How does a binder grip a surface where charged and greasy side chains sit side by side? That is the problem posed by our target, a bacterial RNA-binding protein. Its helices mix leucines with lysines, and a neighbouring strand displays a histidine between two acids. Our binder is a nanobody, and all the structures and binding outcomes here are computed predictions, with no experiment behind them.

Here is the target: MRFDTPKPISDSLQKYLDKFPHKKKLRQGMILSVWEEVVGKRIASQVTDIHFESGKLVIKVSNQVWRHEIHANRFSIAKRLNTKVKSQVVGDIIVRS

And here is the starting nanobody: DVQLVESGGGLVQPGGSLRLSCAASGFTGIIDALGWFRQAPGKEREFIGAIRVDSGKTWYAYSEKGRFTISRDNSKNTLYLQMNSLRPEDTAVYYCAALVENRRTGRLRRYWGQGTLVTVSS

In silico complex, binder last:
């Protein structure tokens, strides 16, 4: 069939990321595009900025309670992000104000 | 200020065509890639495709030879999405996105436009 039904972002993301196994910057870009799905809407609404800096994922949150919550779960978050892109892209998560 | 401005959304009948534009401006870093995402009501945001700015190479998430084509005007940092043979299932808010690297620090950020609504309905 010439016209495909749209697929969930997780399936589509995995398919095209397999085309770029050695392009770390593009994989980091995909992490930056999908992180909200991993952390959920409640946490995502508290984030004022997210970027990679020297291989570390930096998450800015102005609310101290939510900074603590994200920090406490940083390893789980990193694991879920890396699983979503099928690569060890996030080595460390830094939470800042 | 960094800006991504989508345009070209609207109401279109099934089988119709629509061309979306995204004007990128105000970036002080290197734009590594420009891309399109969409989000239908009640669904997760879906990657459509992207183009590398340095090479012009495109890639697509859900269609290898499908109805959608991404292109770019190198001179204006304008990204296009040509959508043909539209179906009701294509109804969504379409988002432009940029992957930008700070020239000085190497900091890598993802920027989003506000989105443009495409409705495919008879």
């Amino acid at each position: 069939m010439r016209f495909d039904t749209p697929k969930p972002i997780s399936d589509s993301l995995q398919k095209y990321l397999d085309k770029f196994p050695h392009k770390k910057k593009l994989r980091q870009g995909m992490i930056l595009s999908v992180w909200e799905e991993v952390v959920g809407k409640r946490i995502a609404s508290q984030v004022t900025d997210i970027h990679f800096e020297s291989g570390k994922l930096v998450i800015k949150v102005s609310n101290q309670v939510w900074r603590h919550e994200i920090h406490a779960n940083r390893f789980s978050i990193a694991k879920r992000l890396n699983t979503k892109v099928k690569s060890q892209v996030v080595g460390d998560i830094i939470v800042r104000s | 200020d960094v800006q991504l401005v989508e345009s070209g959304g609207g109401l279109v009948q099934p089988g119709g065509s629509l061309r979306l534009s995204c004007a990128a401006s105000g970036f002080t870093g290197i734009i590594d890639a420009l891309g399109w995402f969409r989000q239908a009501p009640g669904k997760e945001r879906e990657f459509i495709g992207a183009i590398r700015v340095d090479s012009g190479k495109t890639w697509y998430a859900y269609s290898e030879k499908g109805r959608f084509t991404i292109s770019r005007d190198n001179s204006k940092n304008t990204l296009y999405l040509q959508m043909n043979s539209l179906r009701p299932e294509d109804t969504a808010v379409y988002y432009c996105a940029a992957l930008v690297e700070n020239r000085r620090t190497g900091r890598l950020r993802r920027y989003w436009g506000q989105g443009t609504l495409v409705t495919v309905s008879s």

Numbering is sequential along each chain, not by an antibody scheme. We compare each variant with the parent sequence, meaning the best design so far.

We begin in the binder's CDR3 with L99→G. The leucine rests against G29 in a target helix. According to the structural model, this substitution greatly decreases binding, and no reliable bound arrangement emerges. Target G29 has no side chain, so the binder probably has to supply the bulk that fills this space. We keep leucine.

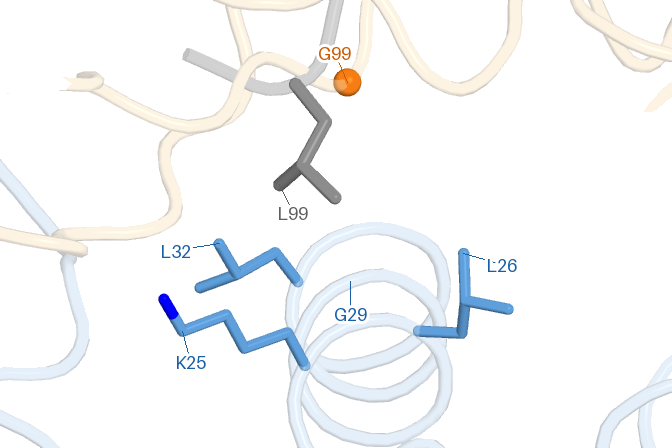
L99→G beside target K25, L26, G29 and L32, with the old side chain gray, the new one orange and target residues blue. Here and below, any dashes link polar atoms that lie close in one sampled model; a bond that most other predictions lack is treated as absent in the text.

Now take R107→L, also in CDR3. The arginine lies along the target strand, hydrogen bonding to H51 and forming a salt bridge with E53, though close to the positive R96. With this variant, the binder is predicted to bind far more loosely. Its placement becomes uncertain, which suggests that those polar contacts, impossible for leucine, outweigh any repulsion.

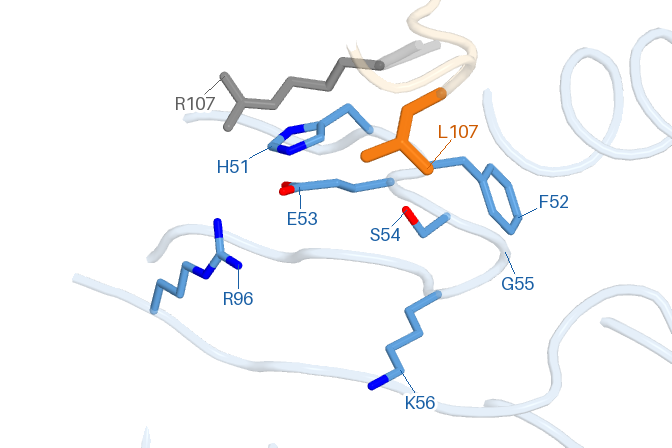
R107→L, overlaid on the parent's pose, near target H51, E53 and R96.

Two residues along comes R109→Q. This arginine pairs with target D49 and leans on H51. With glutamine, predicted affinity falls steeply, and the model cannot settle on a complex. Glutamine may be too small to cover the histidine while reaching the aspartate.

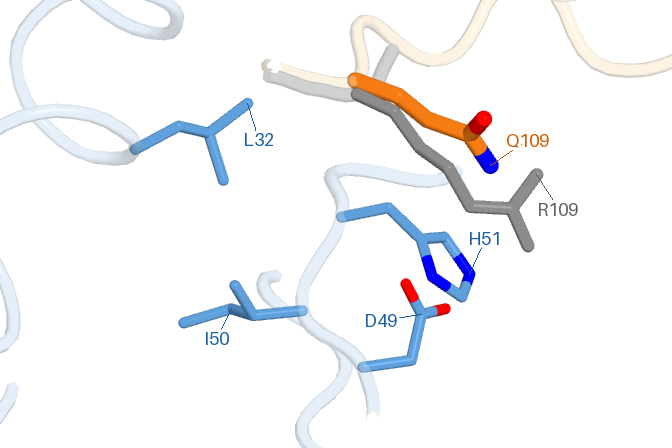
R109→Q, overlaid on the parent's pose, near target D49, I50 and H51.

In CDR1, A33→T changes an alanine that only grazes target L26. The model predicts a large decrease in binding and offers no trustworthy placement. So faint a contact explains little, although there may be no room for a bigger side chain.

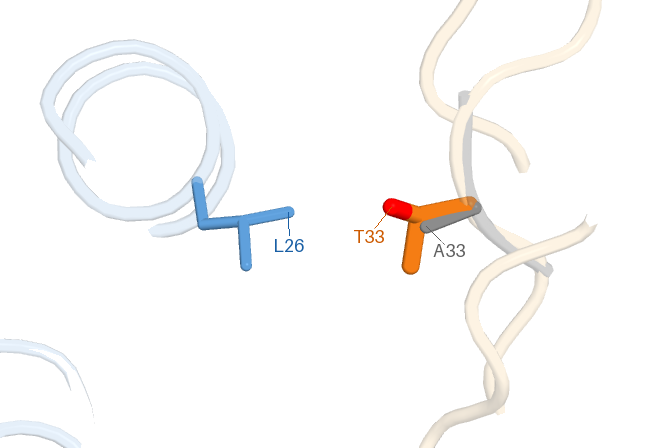
A33→T, overlaid on the parent's pose, beside target L26.

R52→E reverses a charge in CDR2, where the arginine sits against target L26. Once this substitution is made, the binder is expected to bind more tightly. It shifts on the target, and E52 forms a salt bridge with target K23. An acid plausibly suits this lysine-rich stretch better than another positive charge does. This variant becomes the parent sequence.

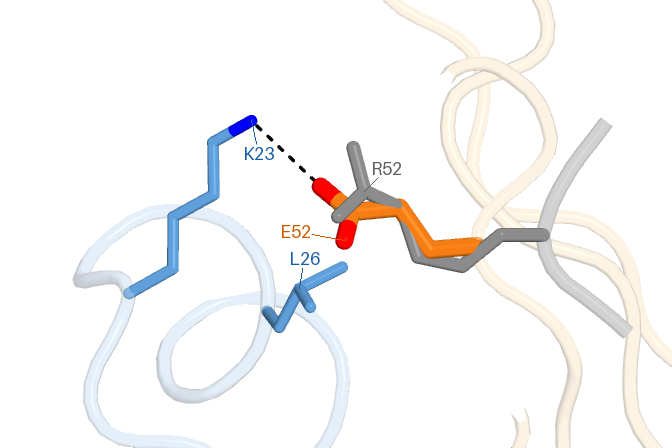
R52→E with target K23 and L26.

R109→M returns us to the arginine that engages target D49 and H51. With methionine, computed affinity falls sharply. The binder moves, and M109 merely brushes target L32, D49, I50 and H51. A flexible, nonpolar chain apparently offers neither a partner for the acid nor a flat face for the histidine.

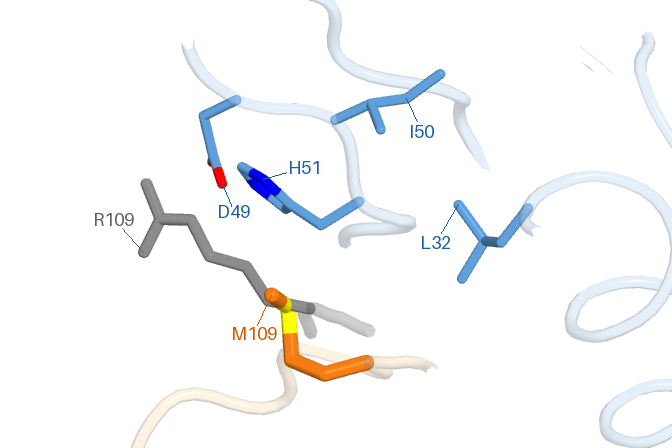
R109→M with target L32, D49, I50 and H51.

L34→M alters a CDR1 residue with no persistent target contact. According to the model, binding is essentially unaffected. The pose shifts, but methionine finds no lasting contact either, which may be why it matters so little. Leucine stays.

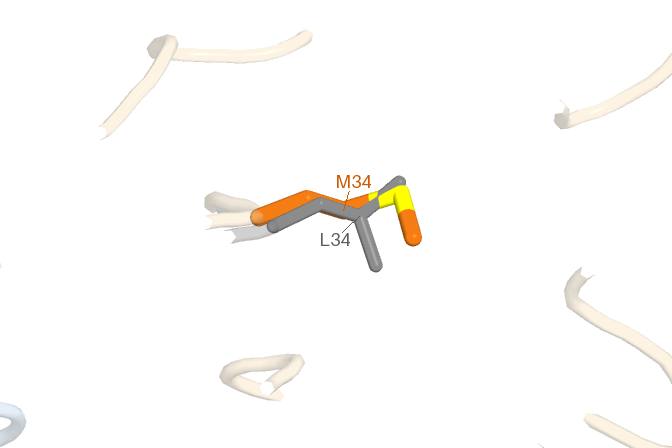
L34→M, with no target residue close enough to draw.

Consider L108→E in CDR3. The leucine nestles against target K25 and Q28, while its backbone hydrogen bonds to that of F52 in the target strand. With this variant, the binder is predicted to hold far more loosely, and no convincing complex forms. Despite the nearby lysine, the spot probably favors nonpolar packing, and a carboxylate would pay heavily for shedding its water.

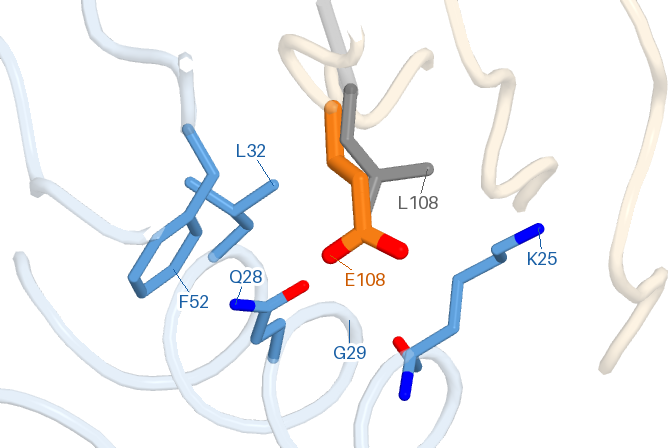
L108→E, overlaid on the parent's pose, near target K25, Q28 and F52.

R110→Y replaces a CDR3 arginine that touches target L32 and hydrogen bonds to S33 and the backbone of G29. With tyrosine, predicted affinity drops a long way. The ring lies against all three residues, but both hydrogen bonds disappear, the binder shifts, and its framework F37 leaves target M30. Packing alone seems a poor replacement for those bonds to the helix.

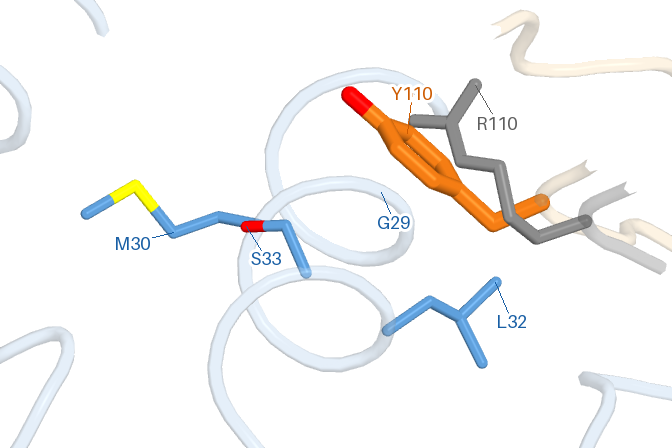
R110→Y with target G29, M30, L32 and S33.

L108→M revisits the leucine lying against target K25 and Q28. In the model, this substitution decreases binding. Methionine keeps those contacts and the backbone bond, and adds packing against target F52, while elsewhere binder E44 loses a salt bridge with target K84. The local contacts do not explain the decline, though branched leucine may fit with less cost in flexibility.

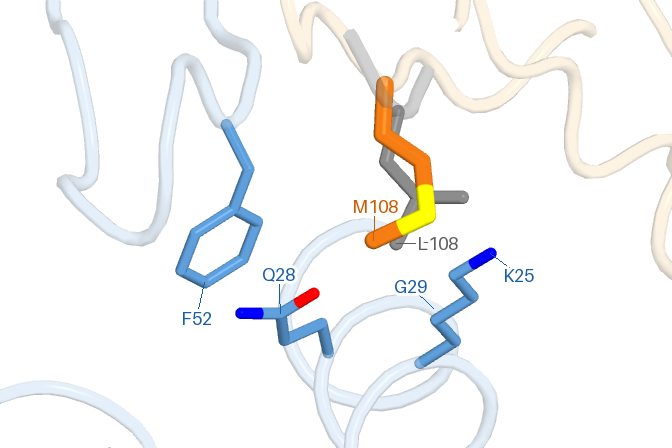
L108→M with target K25, Q28, G29 and F52.

With R109→Y, we again exchange the arginine that pairs with target D49 and leans on H51. This variant is predicted to bind more tightly. Tyrosine both packs against and hydrogen bonds to each of those residues. So a positive charge is dispensable here. What arginine and tyrosine share, and glutamine and methionine lack, is a long side chain combining a broad flat face with a hydrogen bond donor, and that is likely what counts. Y109 joins E52 in the parent sequence.

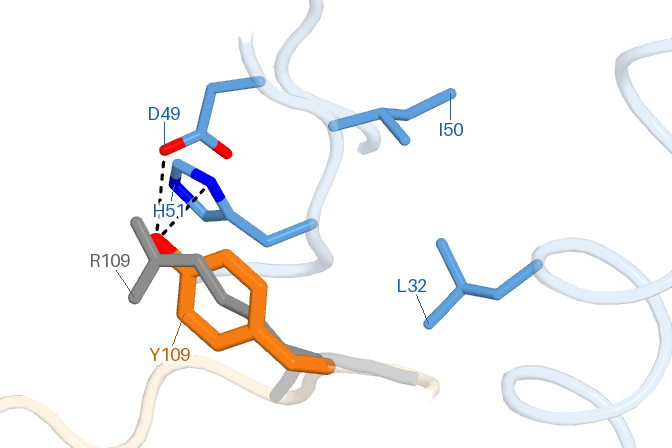
R109→Y with target L32, D49, I50 and H51.

Back in CDR2, D54→S changes an aspartate that has no stable target contact in this parent. With serine, computed affinity stays about where it was. Serine also finds no regular partner, so the position seems to contribute little in this setting. We retain aspartate.

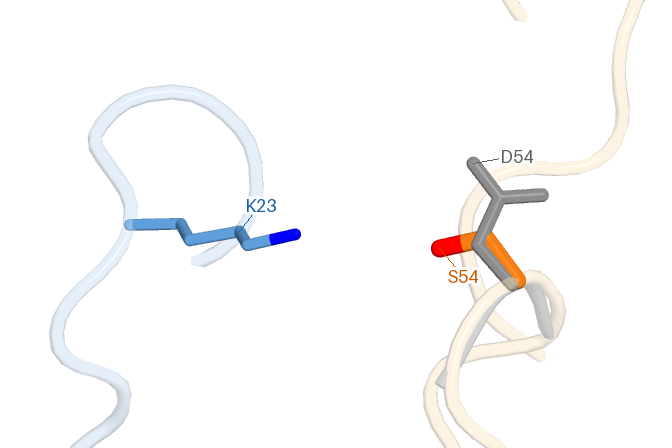
D54→S near target K23, with the parent overlaid on the variant's pose.

Now L108→M appears with Y109 as its neighbour, the leucine still touching target K25 and Q28. According to the model, binding again decreases. Methionine preserves the same contacts and adds packing on target F52, this time with no loss elsewhere. That points toward side-chain shape or flexibility as the cause, and leucine remains.

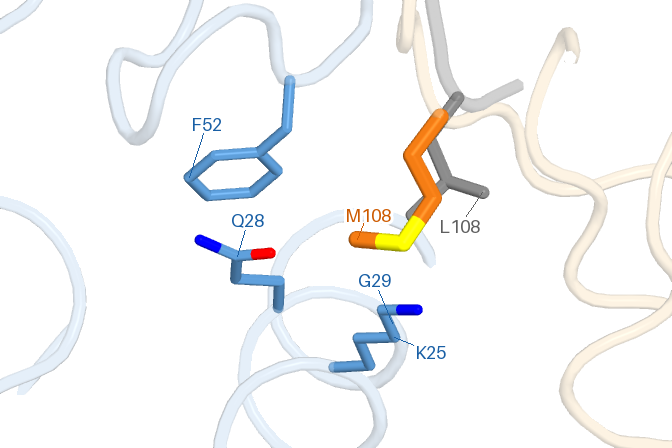
L108→M in the Y109 background, with target K25, Q28, G29 and F52.

D32→I takes us to CDR1. The aspartate forms a salt bridge with target K25 in the starting design, but hardly reaches it in the current parent. With isoleucine in place, the binder is expected to grip more tightly. I32 packs against target H22 and K25, probably exploiting the lysine's hydrocarbon stem. Binder E52 leaves target L26, settles against F20 and P21, and hydrogen bonds to the backbone of H22, while binder F47 loses target M30. The gain may reflect both the new packing and this rearrangement. We carry I32 forward.

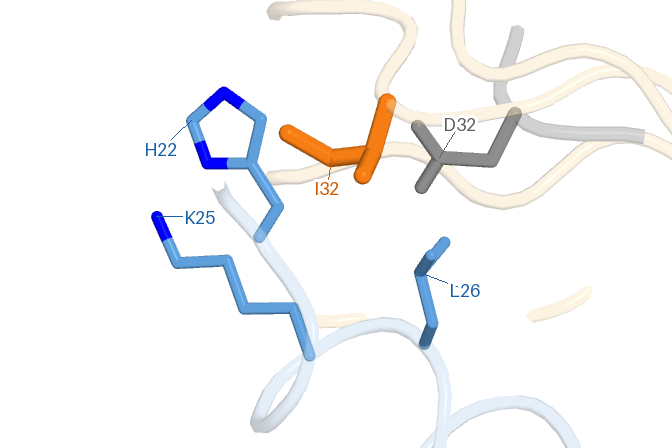
D32→I with target H22, K25 and L26.

Next door, A33→W replaces the alanine that skims target L26. With tryptophan, predicted affinity falls steeply. The ring contacts target L26 and G29, and some packing is gained elsewhere, but binder L99 loses target L26 and binder R110 loses its bond to the G29 backbone. As with threonine, extra bulk probably disturbs the surrounding fit.

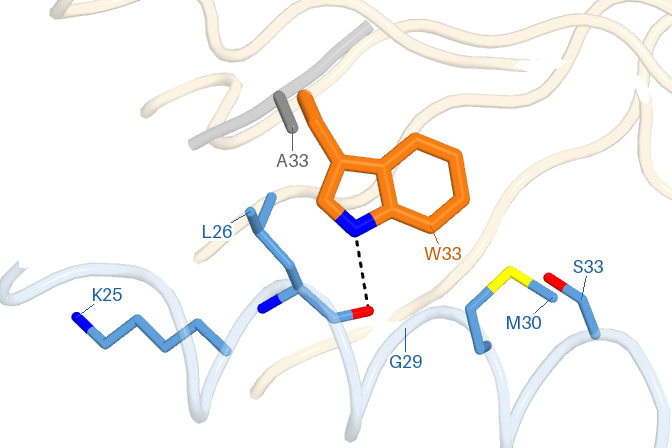
A33→W with target K25, L26, G29, M30 and S33.

T105→N changes a CDR3 threonine in glancing contact with target E53. The model has binding roughly unaffected. Asparagine makes no consistent contact, suggesting a peripheral position, and a new salt bridge between binder R45 and target E36 brings no evident benefit. The parent sequence stands.

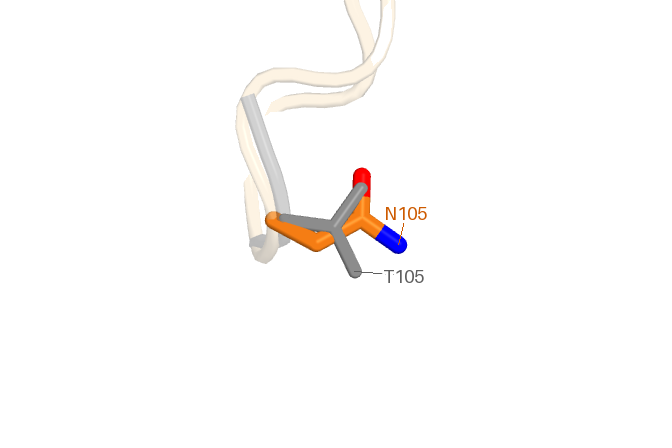
T105→N, with no target residue close enough to draw.

The best design overall therefore carries D32→I, R52→E and R109→Y. It is predicted to bind far better than the start, with a confidently modelled interface.

Here is its sequence: DVQLVESGGGLVQPGGSLRLSCAASGFTGIIIALGWFRQAPGKEREFIGAIEVDSGKTWYAYSEKGRFTISRDNSKNTLYLQMNSLRPEDTAVYYCAALVENRRTGRLYRYWGQGTLVTVSS

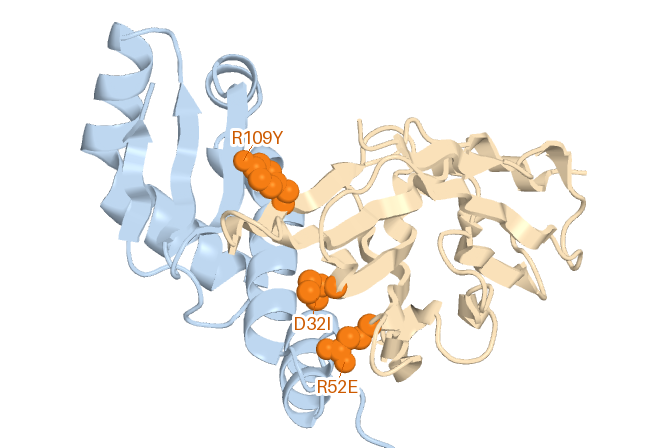
The whole final complex, with the target pale blue, the binder pale orange and the substituted side chains I32, E52 and Y109 as orange spheres.

So what does this target want from a binder? Along its strand, the predictions favor side chains that both pack and make polar contacts: binder R107 at target H51 and E53, and binder Y109 at D49 and H51. Against the helix, they favor leucines at binder positions 99 and 108 and the hydrogen bonds of R110. Around the target's loop from F20 to H22 and the adjoining lysines, they prefer an acid at binder position 52 and a branched hydrophobe at 32. Binder W59 on the target's hydrophobic helical patch, and binder E101 paired with target K25, also belong to the modelled interface, though no variant tests them.

The predictions argue against enlarging binder A33, stripping the side chain from 99, putting glutamate or methionine at 108, shortening 109 to glutamine, or trading the polar contacts of 107, 109 and 110 for packing alone.